# Substitutions in an antibody Fv directed at 5-hydroxyisourate hydrolase

A leucine on an early strand of the target offers its hydrophobic side chain to both a tryptophan and a tyrosine of the starting antibody Fv. The target is 5-hydroxyisourate hydrolase from Candidatus Pelagibacterales, possibly a single domain of the protein. All structures and binding outcomes described here are computed, and none is measured.

Target sequence: MSNGYLTTHVLDIYNGTPGKGIKGEIYIIENNKKNKIKEFNLNNEGRSESPILNKEEFRIGKYELVFYCGEYFKKFTNIKEPFFIDDVIIRFGINDTDQHYHVPLLVSPWSYSTYRGS

Starting Fv: VH: QVQLPESGPRLVKPSETLSLTCSVSGESIGKSWSLWTWIRQHPGKGLEWIGNILNPNMIYYSPSLKTRLTISIDTSKNQFYLRLNSATAADTAVYYCARAPLYELPGNRYVFIMDVWGQGTTVTVSS VL: DIVMTQSPLSLPVTPGEPASISCRSSQSLLHSNGFTYLDWYLQKPGQSPQLLIYLASNRFSGVPDRFSGSGSGTYFTLKISRVEAEDVGVYYCMQSLQLPPTFGQGTKVEIK

Backbone model:
Amino acid sequence: MSNGYLTTHVLDIYNGTPGKGIKGEIYIIENNKKNKIKEFNLNNEGRSESPILNKEEFRIGKYELVFYCGEYFKKFTNIKEPFFIDDVIIRFGINDTDQHYHVPLLVSPWSYSTYRGS
Amino acid sequence: QVQLPESGPRLVKPSETLSLTCSVSGESIGKSWSLWTWIRQHPGKGLEWIGNILNPNMIYYSPSLKTRLTISIDTSKNQFYLRLNSATAADTAVYYCARAPLYELPGNRYVFIMDVWGQGTTVTVSS
Amino acid sequence: DIVMTQSPLSLPVTPGEPASISCRSSQSLLHSNGFTYLDWYLQKPGQSPQLLIYLASNRFSGVPDRFSGSGSGTYFTLKISRVEAEDVGVYYCMQSLQLPPTFGQGTKVEIK
Repeated sequence: MSNGYLTTHVLDIYNGTPGKGIKGEIYIIENNKKNKIKEFNLNNEGRSESPILNKEEFRIGKYELVFYCGEYFKKFTNIKEPFFIDDVIIRFGINDTDQHYHVPLLVSPWSYSTYRGS
Repeated sequence: QVQLPESGPRLVKPSETLSLTCSVSGESIGKSWSLWTWIRQHPGKGLEWIGNILNPNMIYYSPSLKTRLTISIDTSKNQFYLRLNSATAADTAVYYCARAPLYELPGNRYVFIMDVWGQGTTVTVSS
Repeated sequence: DIVMTQSPLSLPVTPGEPASISCRSSQSLLHSNGFTYLDWYLQKPGQSPQLLIYLASNRFSGVPDRFSGSGSGTYFTLKISRVEAEDVGVYYCMQSLQLPPTFGQGTKVEIK
């Protein structure tokens, strides 16, 4: 059992609010194949209710987070589709099983930013 | 607390490049969402926004300066930079760096607010 | 660009008395998110600017409550209920709704 875990926080900078209700998926990448681990929805604060990867799921590997921002922006803006930033895909690595990994996402219909948070 | 001292040559010859550094202390610029901003104040006049940078892929420039302007960031040195090519006397000003962090407001609302300014550095463009 | 126009440009004041500064924008500063992107700054003599008011009416942390901002759409007011000697300097409004952010010309407040 590792001591690490994975979390996220999504902010909708176009509206100045959390990314409430954005759907997400997480995959592990093995031998160039994507294997879905789970789906989640972001809560009222733009976070998952529990870690995306809990301590039992958390292992060294390459991963991909998918945030379905297109359907979210369709609900919460009047901007003409398709959006320049539609769904957001973040491919990243975990190489330390004893650390908290945090993936913050700042997103608008025209841009996004992420980094390894804490 | 957070401080933003500006540095660079105080005298720049016409047609040369004006280069300034903002050294950030009290905060790591790579570990948060802030708009790292350059603003200038011409002699006896008001303030003019030059541009800002969130990260190397999100850089915003004043349209009037865009063709001559480069803003960059170095997270390992905790600094961000201004380069203004082909300087003229019209570029003589006090140059400020500033920070606009993303603030959380009541009701789960978020906005960038320019809350900290450097002390300013005077740059003169003259032969 | 959104043009910001301040009035008056020079405002002599007597300590203890109220003062009022206006700012007009060439177009509405109201965003669809409900925020009005108008900020006020004070530049005291020999100092860099400091934030007073953000989003038209919110006092920034540490700003005395004698400062207040109001207005909507295209017309905004900064008021000082009782001017103090340390309130002298140049006051600027700024819009941050559209790129580039733009400042008013400044209002110089000085003691009579």

Numbering is sequential along each chain. Antibody residues are marked VH or VL, and unmarked residues belong to the target. Each step is compared with the reference, the best design so far.

The leucine is L11. VH W33, in CDR-H1, lies against it and against P104, L105, L106, S113 and Y115, and hydrogen-bonds to S113. VH Y110, in CDR-H3, covers L11, G16, T17 and P18, with a main-chain hydrogen bond to G16. Around them, the backbone of VH K31 bonds to Y115, VH N55 bonds to S113, and VH M58 rests on S111.

## VH W33Y + VL P101L

With VH W33Y + VL P101L, the Fv is predicted to bind far more weakly. No reliable pose emerges, so the new contacts are unknown. Tyrosine is smaller than tryptophan and may span the surface from L11 to Y115 less well. VL P101, in CDR-L3, has no stable target contact but could shape its loop, and the two effects cannot be separated.

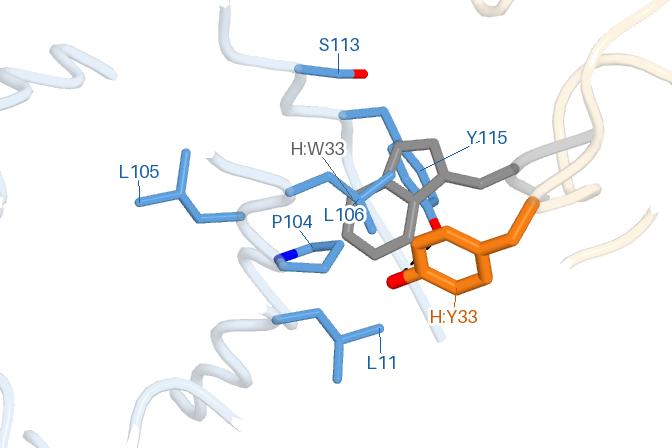
VH W33Y is shown with target L11, P104, L105, L106, S113 and Y115, with the old side chain in gray, the new one in orange and target residues in blue. These views use one predicted model apiece and draw its polar contacts as dashes; only those that persist from model to model count as bonds in the text.

## VH L35S

VH L35S is predicted to be deleterious. This CDR-H1 leucine makes no lasting contact with the target, and the variant cannot be placed with confidence, so contacts do not explain the result. A small polar serine may give less internal support to the loop bearing VH W33.

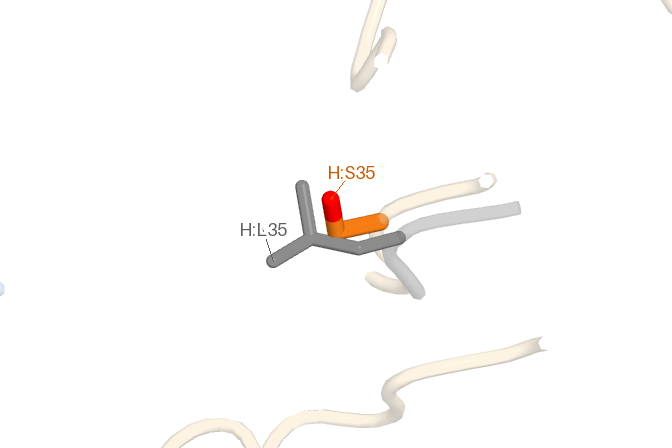
VH L35S is shown with no target residue near enough to draw.

## VH L102K

The VH L102K variant is predicted to bind worse. In the reference, this CDR-H3 leucine grazes L11, I13 and L106. The lysine model is too uncertain to read, but these aliphatic neighbors would offer little compensation for burying a charge.

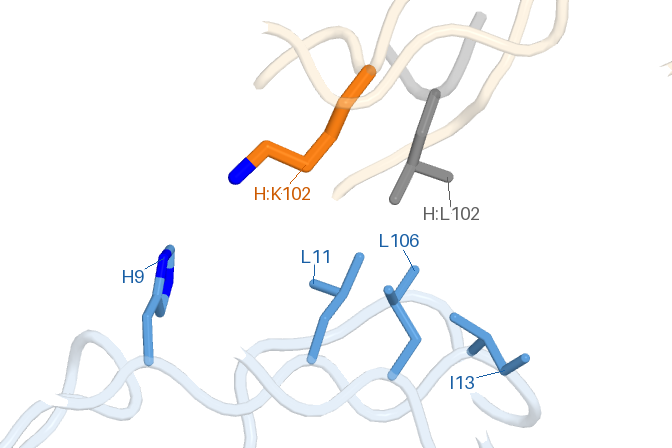
VH L102K is shown beside target H9, L11, I13 and L106.

## VH L102W + VH Y110K

Together, VH L102W + VH Y110K are predicted to be strongly deleterious. The bound arrangement becomes uncertain. Lysine removes the ring that covers L11 and the stretch from G16 to P18, while tryptophan adds considerable bulk near L11, I13 and L106. Either change, or both, could be responsible.

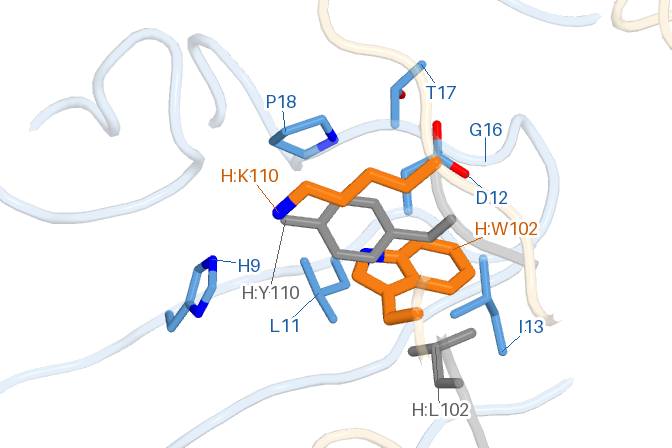
VH L102W + VH Y110K are shown with target H9, L11, D12, I13, G16, T17 and P18.

## VH M58F + VH Y60V

The CDR-H2 pair VH M58F + VH Y60V is predicted to bind more weakly. The original methionine rests on S111, which the tyrosine only brushes, and the variant has no dependable pose. A rigid ring may fit there less easily than flexible methionine, or valine may leave the loop less well packed.

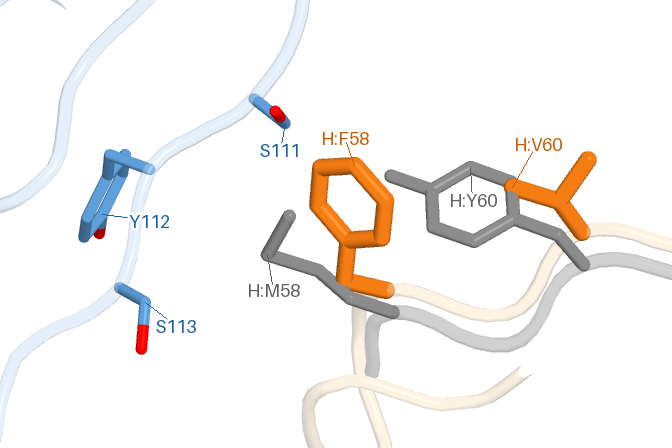
VH M58F + VH Y60V are shown near target S111, Y112 and S113.

## VH K31W + VH Y110W

After VH K31W + VH Y110W, the design is predicted to bind much worse. The prediction settles on no trustworthy complex. VH K31 engages Y115 through its backbone, a bond that tryptophan could in principle retain. At VH 110, the larger ring may disturb the fit over L11 and P18 or the bond to G16, although neither substitution is tested alone.

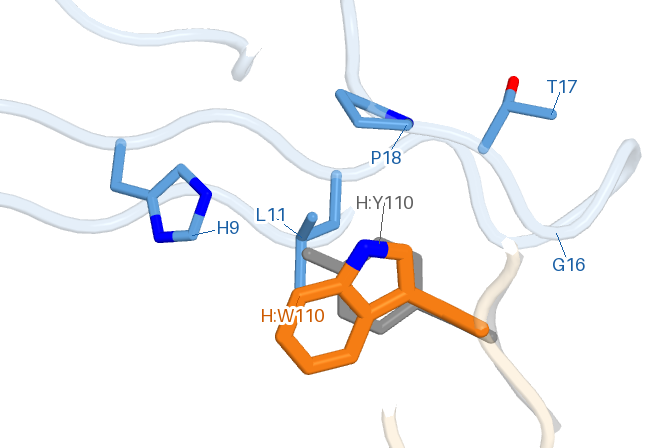
VH Y110W is shown against target H9, L11, G16, T17 and P18.

## VH W33M

On its own, VH W33M is predicted to bind far more weakly. No convincing pose is found. Methionine is hydrophobic, but it has neither the broad face that tryptophan lays across L11, P104, L105 and L106 nor a hydrogen-bond donor for S113. Together with the earlier tyrosine variant, this suggests that the size and shape of the indole matter.

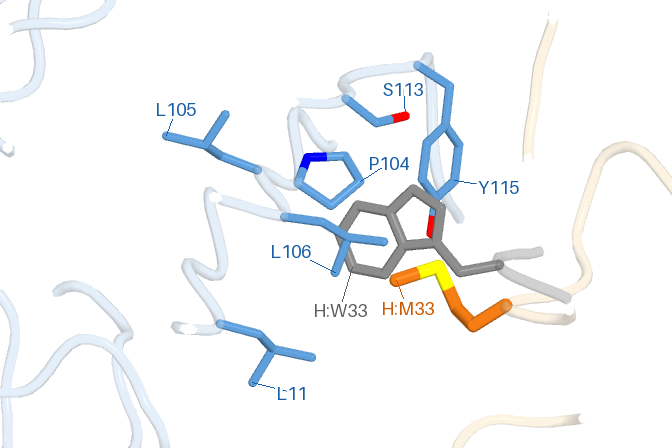
VH W33M is shown with target L11, P104, L105, L106, S113 and Y115.

## VH L102T

VH L102T is predicted to be highly deleterious. The light contact of leucine with L11, I13 and L106 gives way to an unresolved placement. Threonine is shorter and carries a hydroxyl, so, like lysine, it probably makes a poor partner for this nonpolar patch.

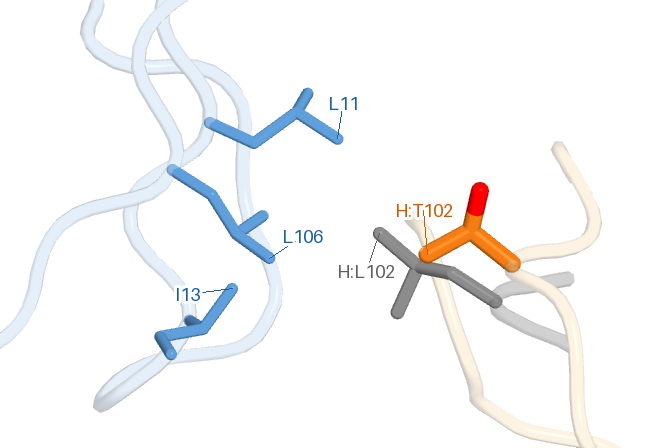
VH L102T is shown facing target L11, I13 and L106.

## VL S32P

With VL S32P, the Fv is predicted to bind more tightly. The CDR-L1 serine has no persistent target contact, and the proline only just reaches Y14. The larger changes lie elsewhere: VL H31 now packs against Y14, and VH R109 hydrogen-bonds to the backbone of N15 and G16. Proline restricts the main chain and may hold CDR-L1 in a shape suited to this target loop. The variant becomes the reference.

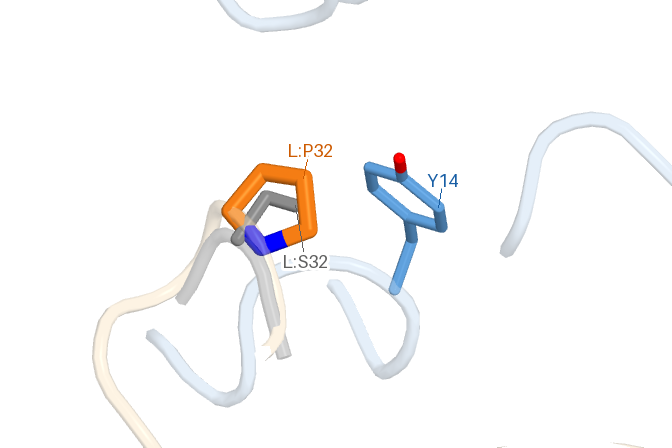
VL S32P is shown next to target Y14.

## VH L102F

VH L102F is predicted to bind much better. Where leucine merely skims L11, I13 and L106, phenylalanine packs against them. The backbone of VH K31 bonds to Y115, as in the starting design, while VH W33 stops packing on S113 and VH F112 leaves I13.

A larger, wholly nonpolar ring seems to fill space that leucine leaves open, without the polarity of lysine or threonine. Tryptophan may be too large, but its pairing with VH Y110K leaves that question open. VH L102F joins VL S32P in the reference.

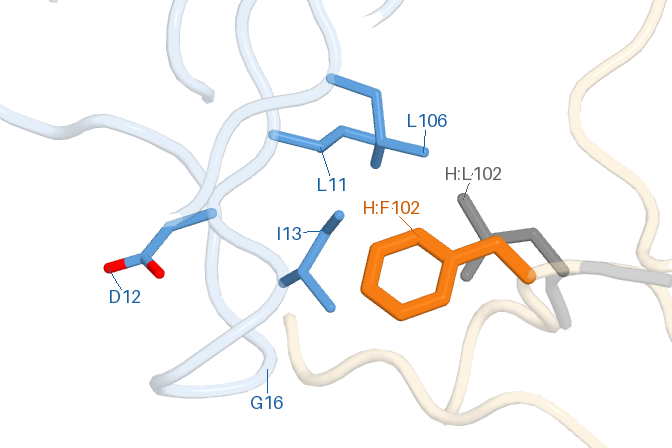
VH L102F is shown among target L11, D12, I13, G16 and L106.

## VH E104R + VH V111A

The combination VH E104R + VH V111A is predicted to be beneficial. The CDR-H3 glutamate has no steady partner on the target, whereas arginine forms a salt bridge with E45. Neither valine nor alanine at VH 111 keeps a target contact. Charge complementarity is the likelier explanation, though an indirect contribution from alanine cannot be excluded. Both substitutions are carried into the reference.

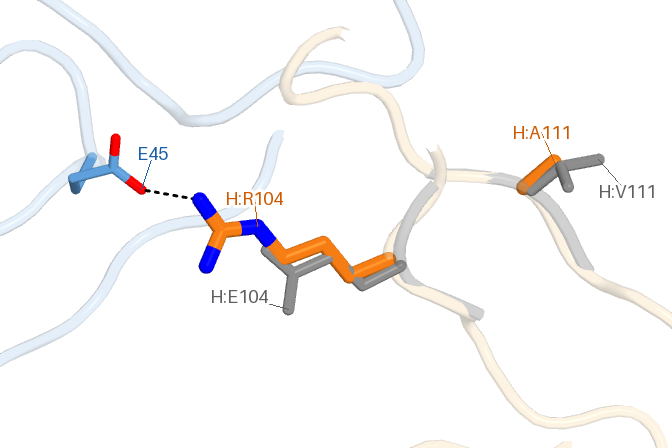
VH E104R + VH V111A are shown with target E45.

## VH Y103R

VH Y103R is predicted to be essentially neutral. Neither tyrosine nor arginine engages the target consistently from this CDR-H3 position. Unlike its neighbor VH R104, the new arginine finds no acidic partner, which suggests that positive charge needs precise placement to help. The reference is unchanged.

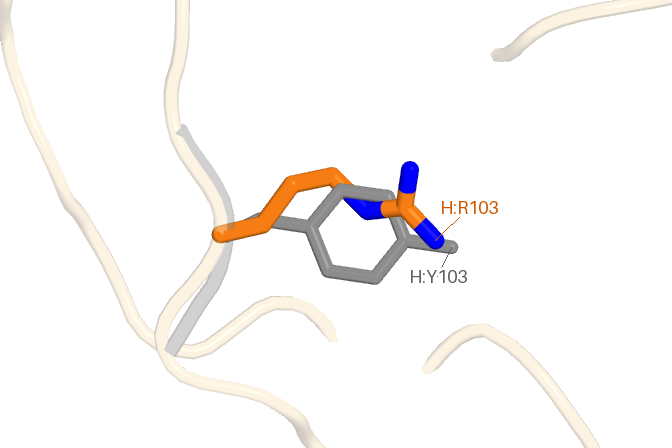
VH Y103R is shown with no target residue within drawing range.

## VH M58Y + VH F102E

The VH M58Y + VH F102E variant is predicted to bind far worse. It yields no credible pose. Glutamate replaces the ring packed on L11, I13 and L106 with a carboxylate, a plausible cause given the lysine and threonine results. However, tyrosine also replaces the methionine on S111, and the earlier pair with an aromatic residue there fared poorly too.

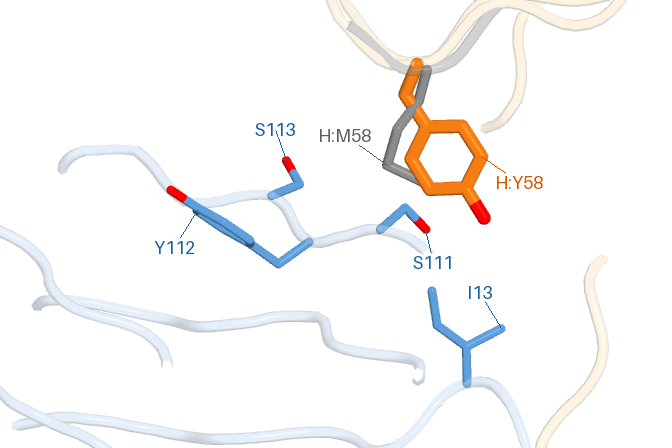
VH M58Y, with the variant laid onto the earlier design's pose, is shown near target I13, S111, Y112 and S113.

## VH G107K

With VH G107K, the Fv is predicted to bind about as well as before. Glycine and lysine alike make no regular target contact, so CDR-H3 appears to accommodate a long side chain here without profiting from it. The substitution is not retained.

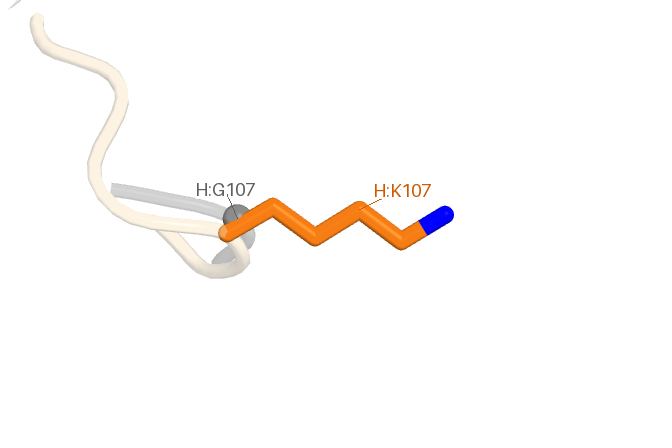
VH G107K is shown with no target residue close enough to include.

## VH Y60H

VH Y60H is predicted to be roughly neutral. Tyrosine's faint contact with S111 disappears with histidine, implying that it contributes little. The reference keeps the tyrosine.

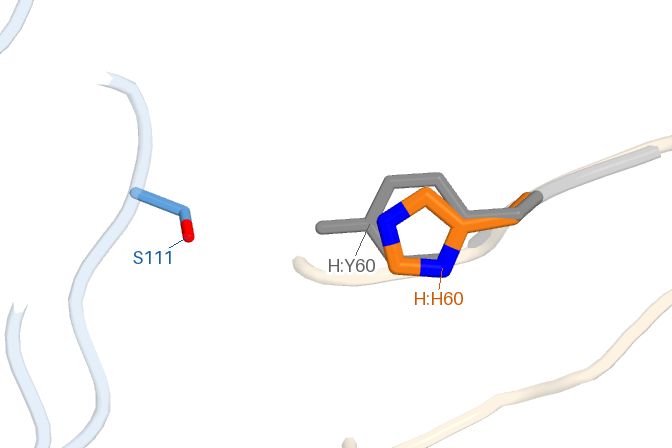
VH Y60H is shown near target S111.

## The resulting design

The best design carries VL S32P + VH L102F + VH E104R + VH V111A. It is predicted to bind far more tightly than the starting Fv, with a confidently modelled interface. In that model, VH N108 also bonds to the backbone of N44, VH R109 lies against T17, and VL N33 rests on N15 while bonding to the backbone of Y14.

Final Fv: VH: QVQLPESGPRLVKPSETLSLTCSVSGESIGKSWSLWTWIRQHPGKGLEWIGNILNPNMIYYSPSLKTRLTISIDTSKNQFYLRLNSATAADTAVYYCARAPFYRLPGNRYAFIMDVWGQGTTVTVSS VL: DIVMTQSPLSLPVTPGEPASISCRSSQSLLHPNGFTYLDWYLQKPGQSPQLLIYLASNRFSGVPDRFSGSGSGTYFTLKISRVEAEDVGVYYCMQSLQLPPTFGQGTKVEIK

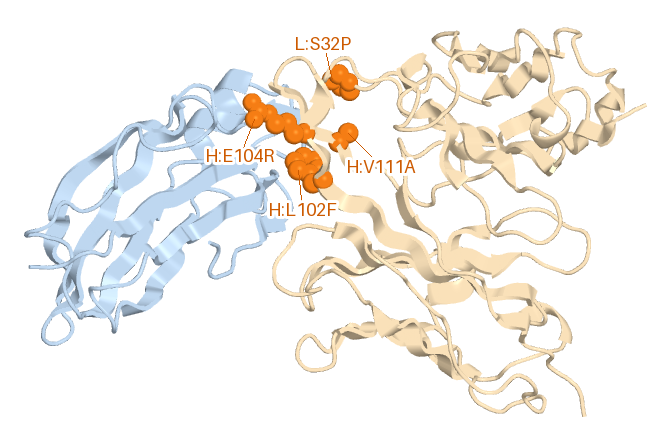
The whole final complex is shown with the target in pale blue, the binder in pale orange and the side chains that differ from the start as orange spheres.

## What the target asks of a binder

The predictions favor aromatic cover of the hydrophobic surface around L11. Tryptophan at VH 33 spans P104 to L106 and bonds to S113, phenylalanine at VH 102 meets I13 and L106, and tyrosine at VH 110 covers G16 to P18. The evidence for that tyrosine, as for methionine at VH 58, rests on modelled contacts and paired substitutions.

At the edges, the models favor proline at VL 32 beside Y14, hydrogen bonds to the target backbone from Y14 to G16, and probably arginine at VH 104 opposite E45. Histidine at VH 60, arginine at VH 103 and lysine at VH 107 are tolerated without predicted gain. The changes to avoid are charged or small polar residues at VH 102, smaller replacements for VH W33, and serine in place of VH L35, a leucine that appears to matter without a steady hold on the target.